Designing a minibinder against an mCpol domain-containing protein

The target is an mCpol domain-containing protein from Paenibacillus xylanexedens, possibly a single domain of it.

Target sequence: MYEFYIRFDADNIGNKIEHNLLTGKINKAQEIHDTIQSSMLNLREIIKSHEDYVLLMSGCDDILIGTNCKNILEIEKYANFIRLTFQNLSNETLSTGIGKSIIDCLVNLRIAKISGKNIVVK

Starting minibinder sequence: MRRRVSEEKYERVLRRFIKIAAEYFLGDPDVDADAMSDEALREMGSSLLRRPGPRKAFEALLAQ

Co-folded model of the target and the binder:
Amino acid sequence: MYEFYIRFDADNIGNKIEHNLLTGKINKAQEIHDTIQSSMLNLREIIKSHEDYVLLMSGCDDILIGTNCKNILEIEKYANFIRLTFQNLSNETLSTGIGKSIIDCLVNLRIAKISGKNIVVK
Amino acid sequence: MRRRVSEEKYERVLRRFIKIAAEYFLGDPDVDADAMSDEALREMGSSLLRRPGPRKAFEALLAQ
Repeated sequence: MYEFYIRFDADNIGNKIEHNLLTGKINKAQEIHDTIQSSMLNLREIIKSHEDYVLLMSGCDDILIGTNCKNILEIEKYANFIRLTFQNLSNETLSTGIGKSIIDCLVNLRIAKISGKNIVVK
Repeated sequence: MRRRVSEEKYERVLRRFIKIAAEYFLGDPDVDADAMSDEALREMGSSLLRRPGPRKAFEALLAQ
């Protein structure tokens, strides 16, 4: 078990892809999909290179990591580095929740989503 | 793998990278990368890019 869990989740990706498919812009939808997949691959590699964080789960547009770091402010700064890297790679945004349990980090992610997205909630 | 890259693109991407990396990796939330001299930029970049995580992030940005 870990001291903290962090959940990252890409904002609005399904809606953007669906919109482009519904308007006949298949190439644009594919471009968005490929950019997100490339960006997520890069994030996973960046996270794996950090000795203090462990990649626990990763989907097509989300990531769960754990850490035994005890300084939540440092964890928030790292989460912001990841969020901003994703934004610069993809031009899309990433919402984040941090918590002492998986449940707490998922609740904080939900708070991030309803509070405007593209933020870290701890 | 490095693509063909102009020096202008390299420095532009490096300034962008420093804006996102400085708070966590250097502890400096107030870095104004656009106001940095080329010499200061190269020095800060060299320090950050010795680390695998920052280097991977920078290389991904540069490859765009």

All structures and binding outcomes described here come from computation, and none has been measured.

The first mutant is Lys56Ile, in helix 3 of the binder, where the lysine rests against the target's Glu45, Ile46 and Ser49. Predicted binding is improved. Isoleucine keeps the contacts with Glu45 and Ile46 and gives up Ser49. The lysine makes no salt bridge with Glu45, so it probably serves mainly as a strip of hydrocarbon, a job that a compact, less flexible side chain may do better. This mutant becomes the template, the best design so far, on which each new mutation is made and against which it is judged.

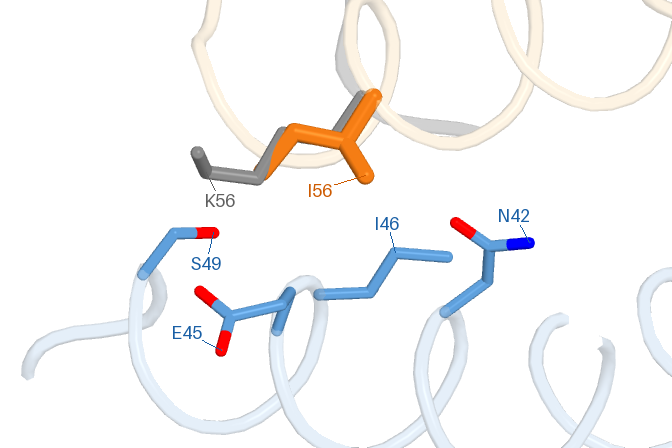
Lys56Ile, with the old side chain in gray, the new one in orange, and target residues Asn42, Glu45, Ile46 and Ser49 in blue. Here and below, any dashes link polar atoms that lie close in one sampled model; the text goes by what most predictions agree on, which may be fewer bonds.

Ile20Thr changes a helix 1 residue that touches the target's Leu84. The mutant is predicted to bind worse. Threonine still reaches Leu84, and it adds a contact with the target's Phe81 and a hydrogen bond to Asn88. That bond may not repay the loss of nonpolar surface and the cost of taking a hydroxyl group out of water. The template keeps Ile20.

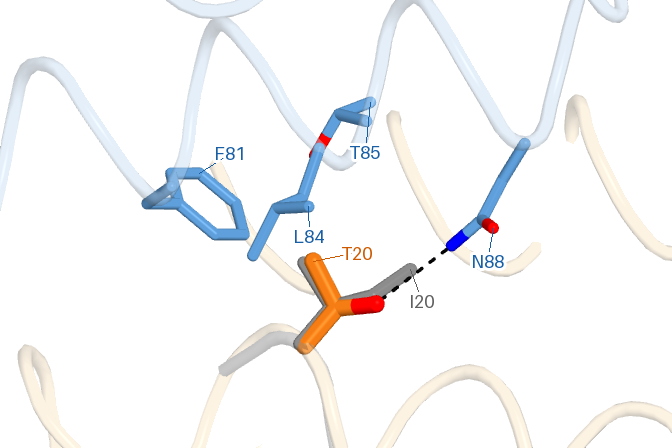
Ile20Thr beside target residues Phe81, Leu84, Thr85 and Asn88.

Gln64Asp alters the binder's C-terminal residue, which lies against the target's Leu89 and hydrogen-bonds to its backbone. The calculation strongly disfavors this mutation. Aspartate loses the bond and only grazes the target's Asn88 and Leu89. It is shorter than glutamine and its carboxylate cannot donate a hydrogen bond, which likely leaves this end of the binder without an anchor.

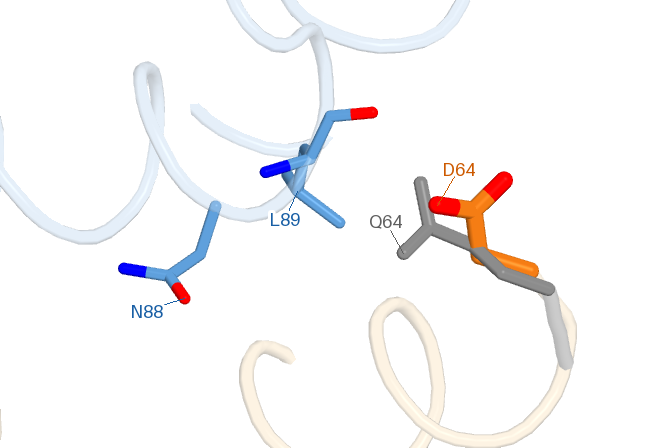
Gln64Asp with target residues Asn88 and Leu89.

In Ala60Arg, a long, charged side chain replaces a helix 3 alanine that touches the target's Asn42 and Leu89. Predicted binding is greatly reduced. Arginine hydrogen-bonds to Asn42 and forms a salt bridge with the target's Glu45, but it leaves Leu89. Elsewhere, the binder's Arg16 trades its hydrogen bond to the backbone of target Asn88 for a simple contact. The new polar interactions seem to be worth less than the close fit that alanine allows.

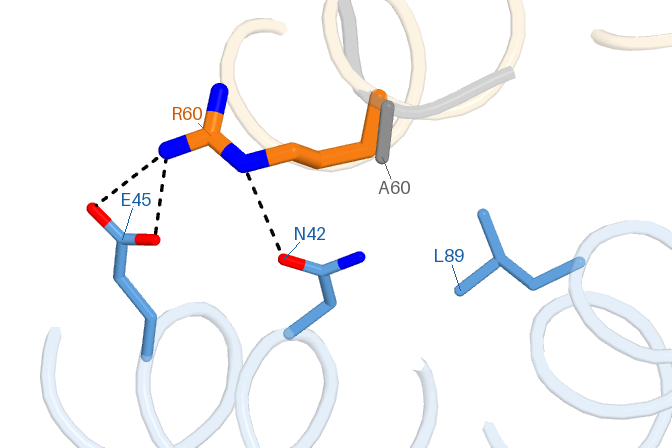
Ala60Arg with target residues Asn42, Glu45 and Leu89.

Ala57Gln lies about one turn earlier in the same helix, where the alanine's methyl group meets the target's Ile46. This mutant is predicted to bind far worse. The calculation cannot place it reliably on the target, so there are no new contacts to interpret. One plausible explanation is that the site has too little room for a larger side chain.

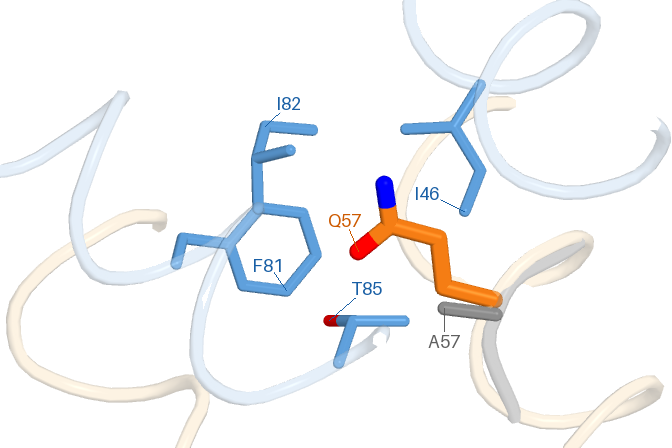
Ala57Gln, with the mutant superimposed on the template's pose, near target residues Ile46, Phe81, Ile82 and Thr85.

Pro52Arg replaces a helix 3 proline that sits against the target's Ser49. The mutation is predicted to diminish binding. Arginine touches the same serine, so the contacts do not explain the result. Proline restricts the backbone and often suits the beginning of a helix, and that rigidity may be useful here.

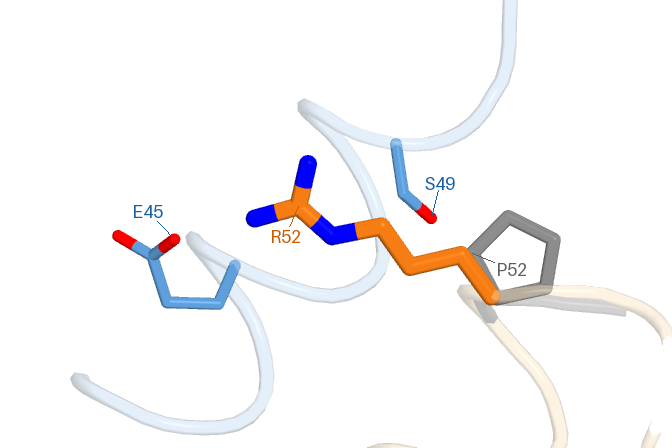
Pro52Arg beside target residues Glu45 and Ser49.

Ile56Tyr puts an aromatic ring where the template's isoleucine touches Glu45 and Ile46 of the target. It is predicted to impair binding severely. Tyrosine retains these partners and extends to the target's Asn42, with which it forms a hydrogen bond, while the binder's Ala60 loses contact with target Leu89. The ring may be bulky enough to shift helix 3. Of lysine, isoleucine and tyrosine, the compact aliphatic residue appears to fit best, and it stays in the template.

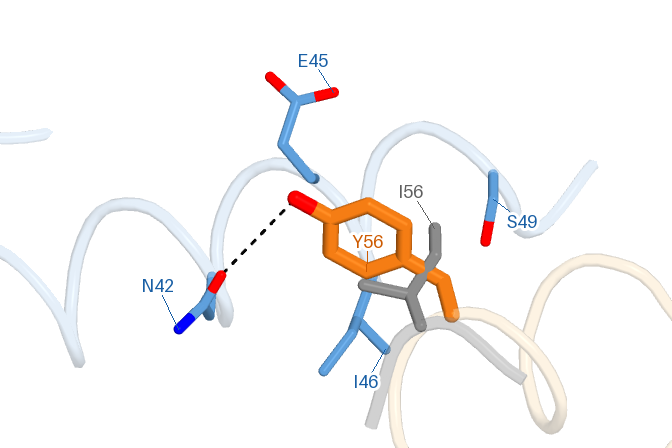
Ile56Tyr with target residues Asn42, Glu45, Ile46 and Ser49.

Back in helix 1, Ala21Val enlarges a residue that contacts the target's Phe81. Predicted binding is sharply reduced. Valine also contacts Phe81, and no change of partners accounts for the drop. Its extra methyl groups may crowd the ring, or its lower helix propensity may unsettle helix 1.

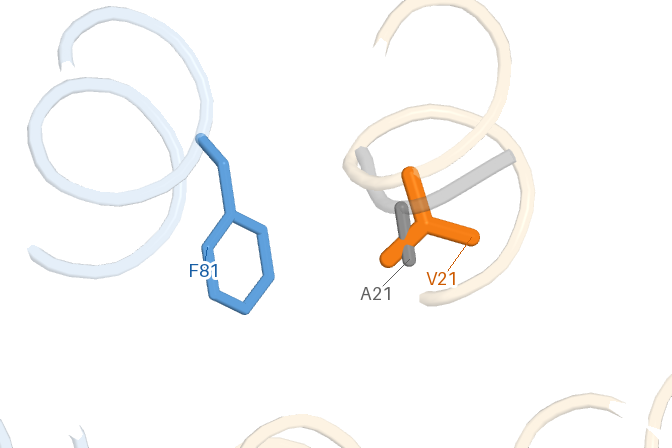
Ala21Val next to target residue Phe81.

Pro54Phe changes a helix 3 proline that has no consistent contact with the target. The mutant is heavily disfavored by the calculation. The new ring reaches the target's Phe81, as does the binder's Tyr24, while the binder's Phe25 loses its contact with that residue. The added ring apparently competes for a surface that helix 1 already covers, and removing the proline may also alter the local backbone.

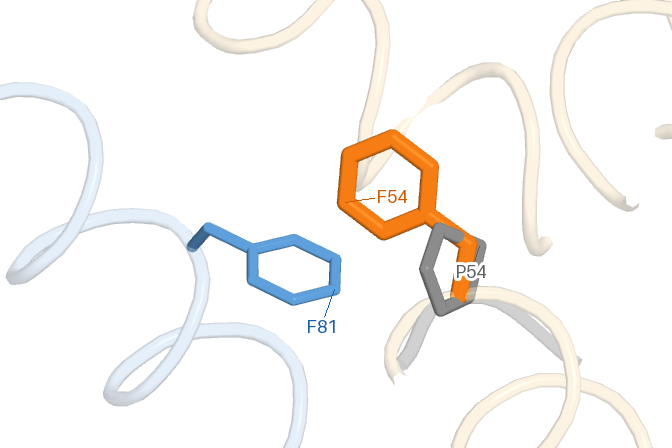
Pro54Phe with target residue Phe81.

Ile20Leu exchanges the isoleucine that touches target Leu84 for its isomer. The resulting design is predicted to bind much worse. Leucine contacts the target's Phe81 and Asn88 and no longer meets Leu84. Size and hydrophobicity hardly change, so shape is the likely cause. Isoleucine and threonine both branch at the beta carbon and both reach Leu84, which may be why threonine is the milder substitution.

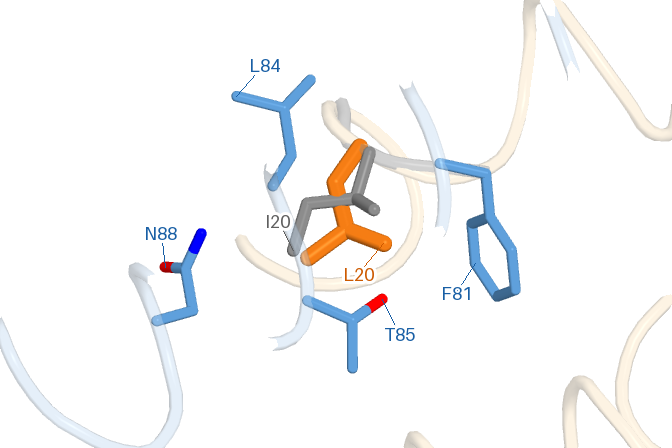
Ile20Leu among target residues Phe81, Leu84, Thr85 and Asn88.

Gly53Phe adds a side chain at a helix 3 position whose backbone hydrogen-bonds to the target's Ser49. This is predicted to diminish binding greatly. The ring settles among the target's Ile46, His50, Tyr78 and Phe81, but the backbone bond disappears. The binder's Tyr24 and Ala57 now touch Phe81, and its Ala60 parts from target Leu89. Glycine probably lets the backbone approach the target closely, and making room for a ring seems to reseat the helix.

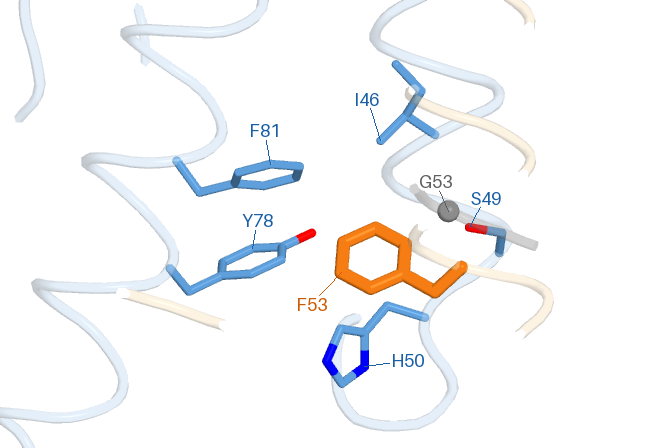
Gly53Phe with target residues Ile46, Ser49, His50, Tyr78 and Phe81.

Glu23Trp replaces a helix 1 glutamate that lies alongside the target's Lys77. Predicted binding is reduced by a large margin. Tryptophan touches Lys77 and also the target's Asn80. Within the rest of the binder, Tyr24 gains contact with target Phe81, Ala21 loses it, and Ala57 separates from target Ile46. The bulky indole may disturb the fit of both helices. Losing a negative charge near the lysine could also matter, although no salt bridge is modelled there.

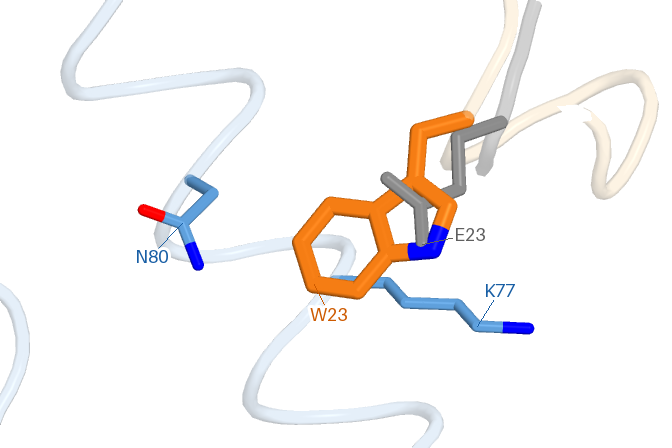
Glu23Trp beside target residues Lys77 and Asn80.

Tyr24Trp alters the neighboring binder residue, a tyrosine that hydrogen-bonds to the target's His50 and leans on its Lys77 and Tyr78. The mutation is predicted to impair binding substantially. Tryptophan stays in touch with these residues, adds the target's Phe81, and hydrogen-bonds to target Glu74 instead of His50. The broader contact evidently does not compensate, which suggests that the His50 bond or the exact fit of the phenol ring is important.

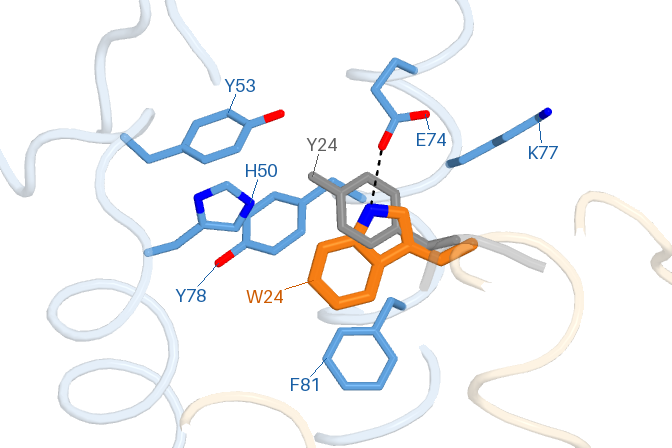
Tyr24Trp with target residues His50, Tyr53, Glu74, Lys77, Tyr78 and Phe81.

Tyr24Met puts a flexible, nonpolar chain in place of the same tyrosine, the partner of the target's His50, Lys77 and Tyr78. The calculation strongly disfavors it. Methionine loses all of these interactions and touches only the target's Phe81. Taken together, the tryptophan and methionine mutants suggest that this position needs both a ring and a hydroxyl group placed to meet His50.

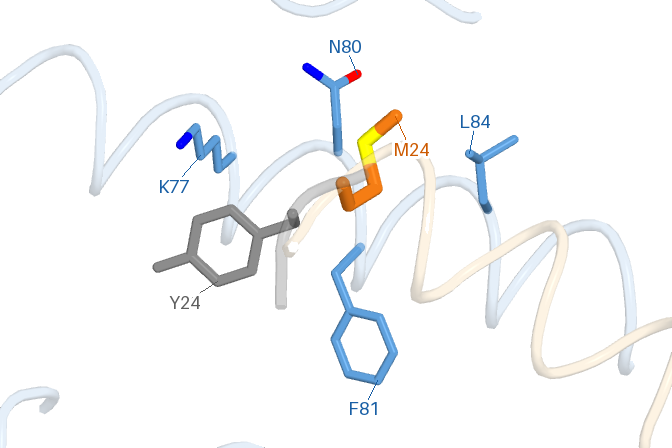
Tyr24Met, with the template superimposed on the mutant's pose, near target residues Lys77, Asn80, Phe81 and Leu84.

Phe25Tyr adds a hydroxyl group to a helix 1 ring that rests on the target's Phe81. The mutation is predicted to boost binding. Tyrosine preserves the contact with Phe81 and makes no new hydrogen bond to the target, while the binder's Ala21 ceases to touch Phe81. The contacts therefore leave the gain unexplained. Perhaps a polar tip suits a partly exposed site while the ring does the same work as before. The template now carries Lys56Ile + Phe25Tyr.

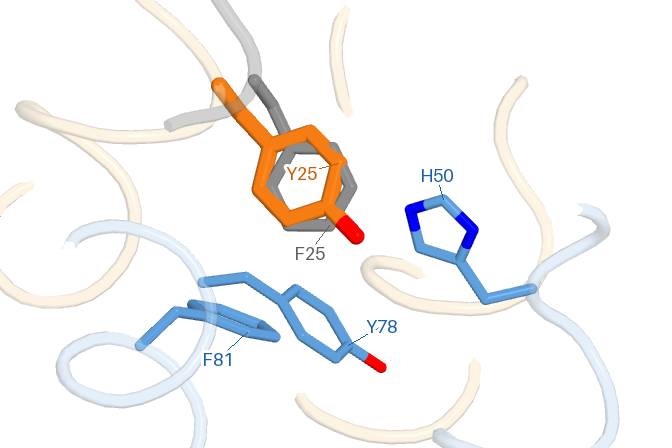
Phe25Tyr with target residues His50, Tyr78 and Phe81.

Ala57Phe, made on this new template, replaces the helix 3 alanine that touches the target's Ile46. Predicted binding is much reduced. The ring leaves Ile46 for the target's Phe81, Thr85, Asn88 and Leu89. Meanwhile the binder's Phe17, Glu23 and Ala60 lose their respective contacts with the target's Phe81, Lys77 and Asn42. Since polar glutamine and nonpolar phenylalanine both fare poorly here, size is the likelier problem than polarity. Ala57 is retained.

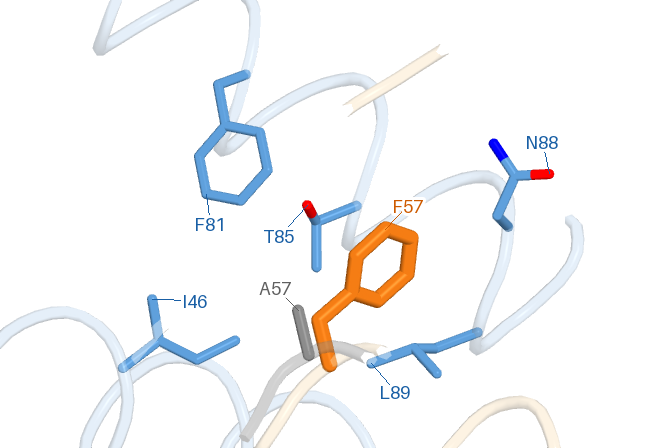
Ala57Phe among target residues Ile46, Phe81, Thr85, Asn88 and Leu89.

The best design overall is Lys56Ile + Phe25Tyr. It is predicted to bind far better than the starting minibinder, and its interface is modelled with confidence.

Final minibinder sequence: MRRRVSEEKYERVLRRFIKIAAEYYLGDPDVDADAMSDEALREMGSSLLRRPGPRIAFEALLAQ

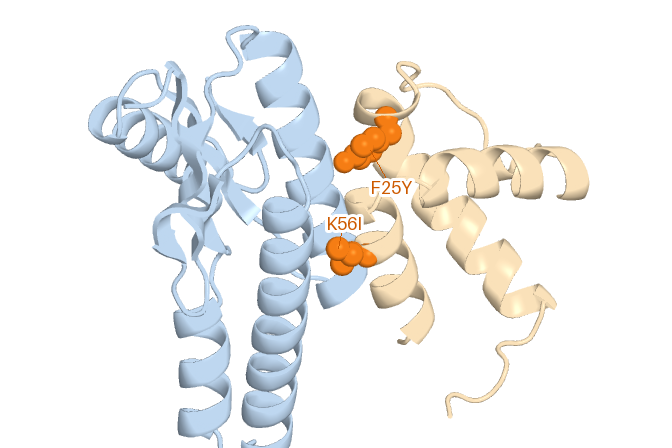
The whole final complex, with the target in pale blue, the binder in pale orange, and the side chains introduced by Lys56Ile + Phe25Tyr as orange spheres.

The predictions favor a binder that lays helices 1 and 3 closely against the target's helical surface. On helix 1, they favor a beta-branched, nonpolar Ile20 at the target's Leu84, Tyr24 hydrogen-bonded to target His50, and tyrosine over phenylalanine at position 25, against target Phe81. Alanine is preferred to valine at position 21, and glutamate to tryptophan at position 23, beside target Lys77. The binder's Arg16, Phe17 and Leu61 also take part in the interface, but their preferences are untested.

On helix 3, the predictions favor small or compact residues: Pro52 and Gly53 at the target's Ser49, Ile56 and Ala57 at its Ile46, and Ala60 at its Asn42 and Leu89. Beyond the helix, they favor Gln64, whose amide can reach the backbone of target Leu89. They argue against enlarging the glycine and alanines at the interface, introducing aromatic rings where there are none, and giving up the hydrogen bonds to the target's Ser49, His50 and Leu89. On this surface, a new contact that displaces an existing one is generally predicted to cost more than it gains.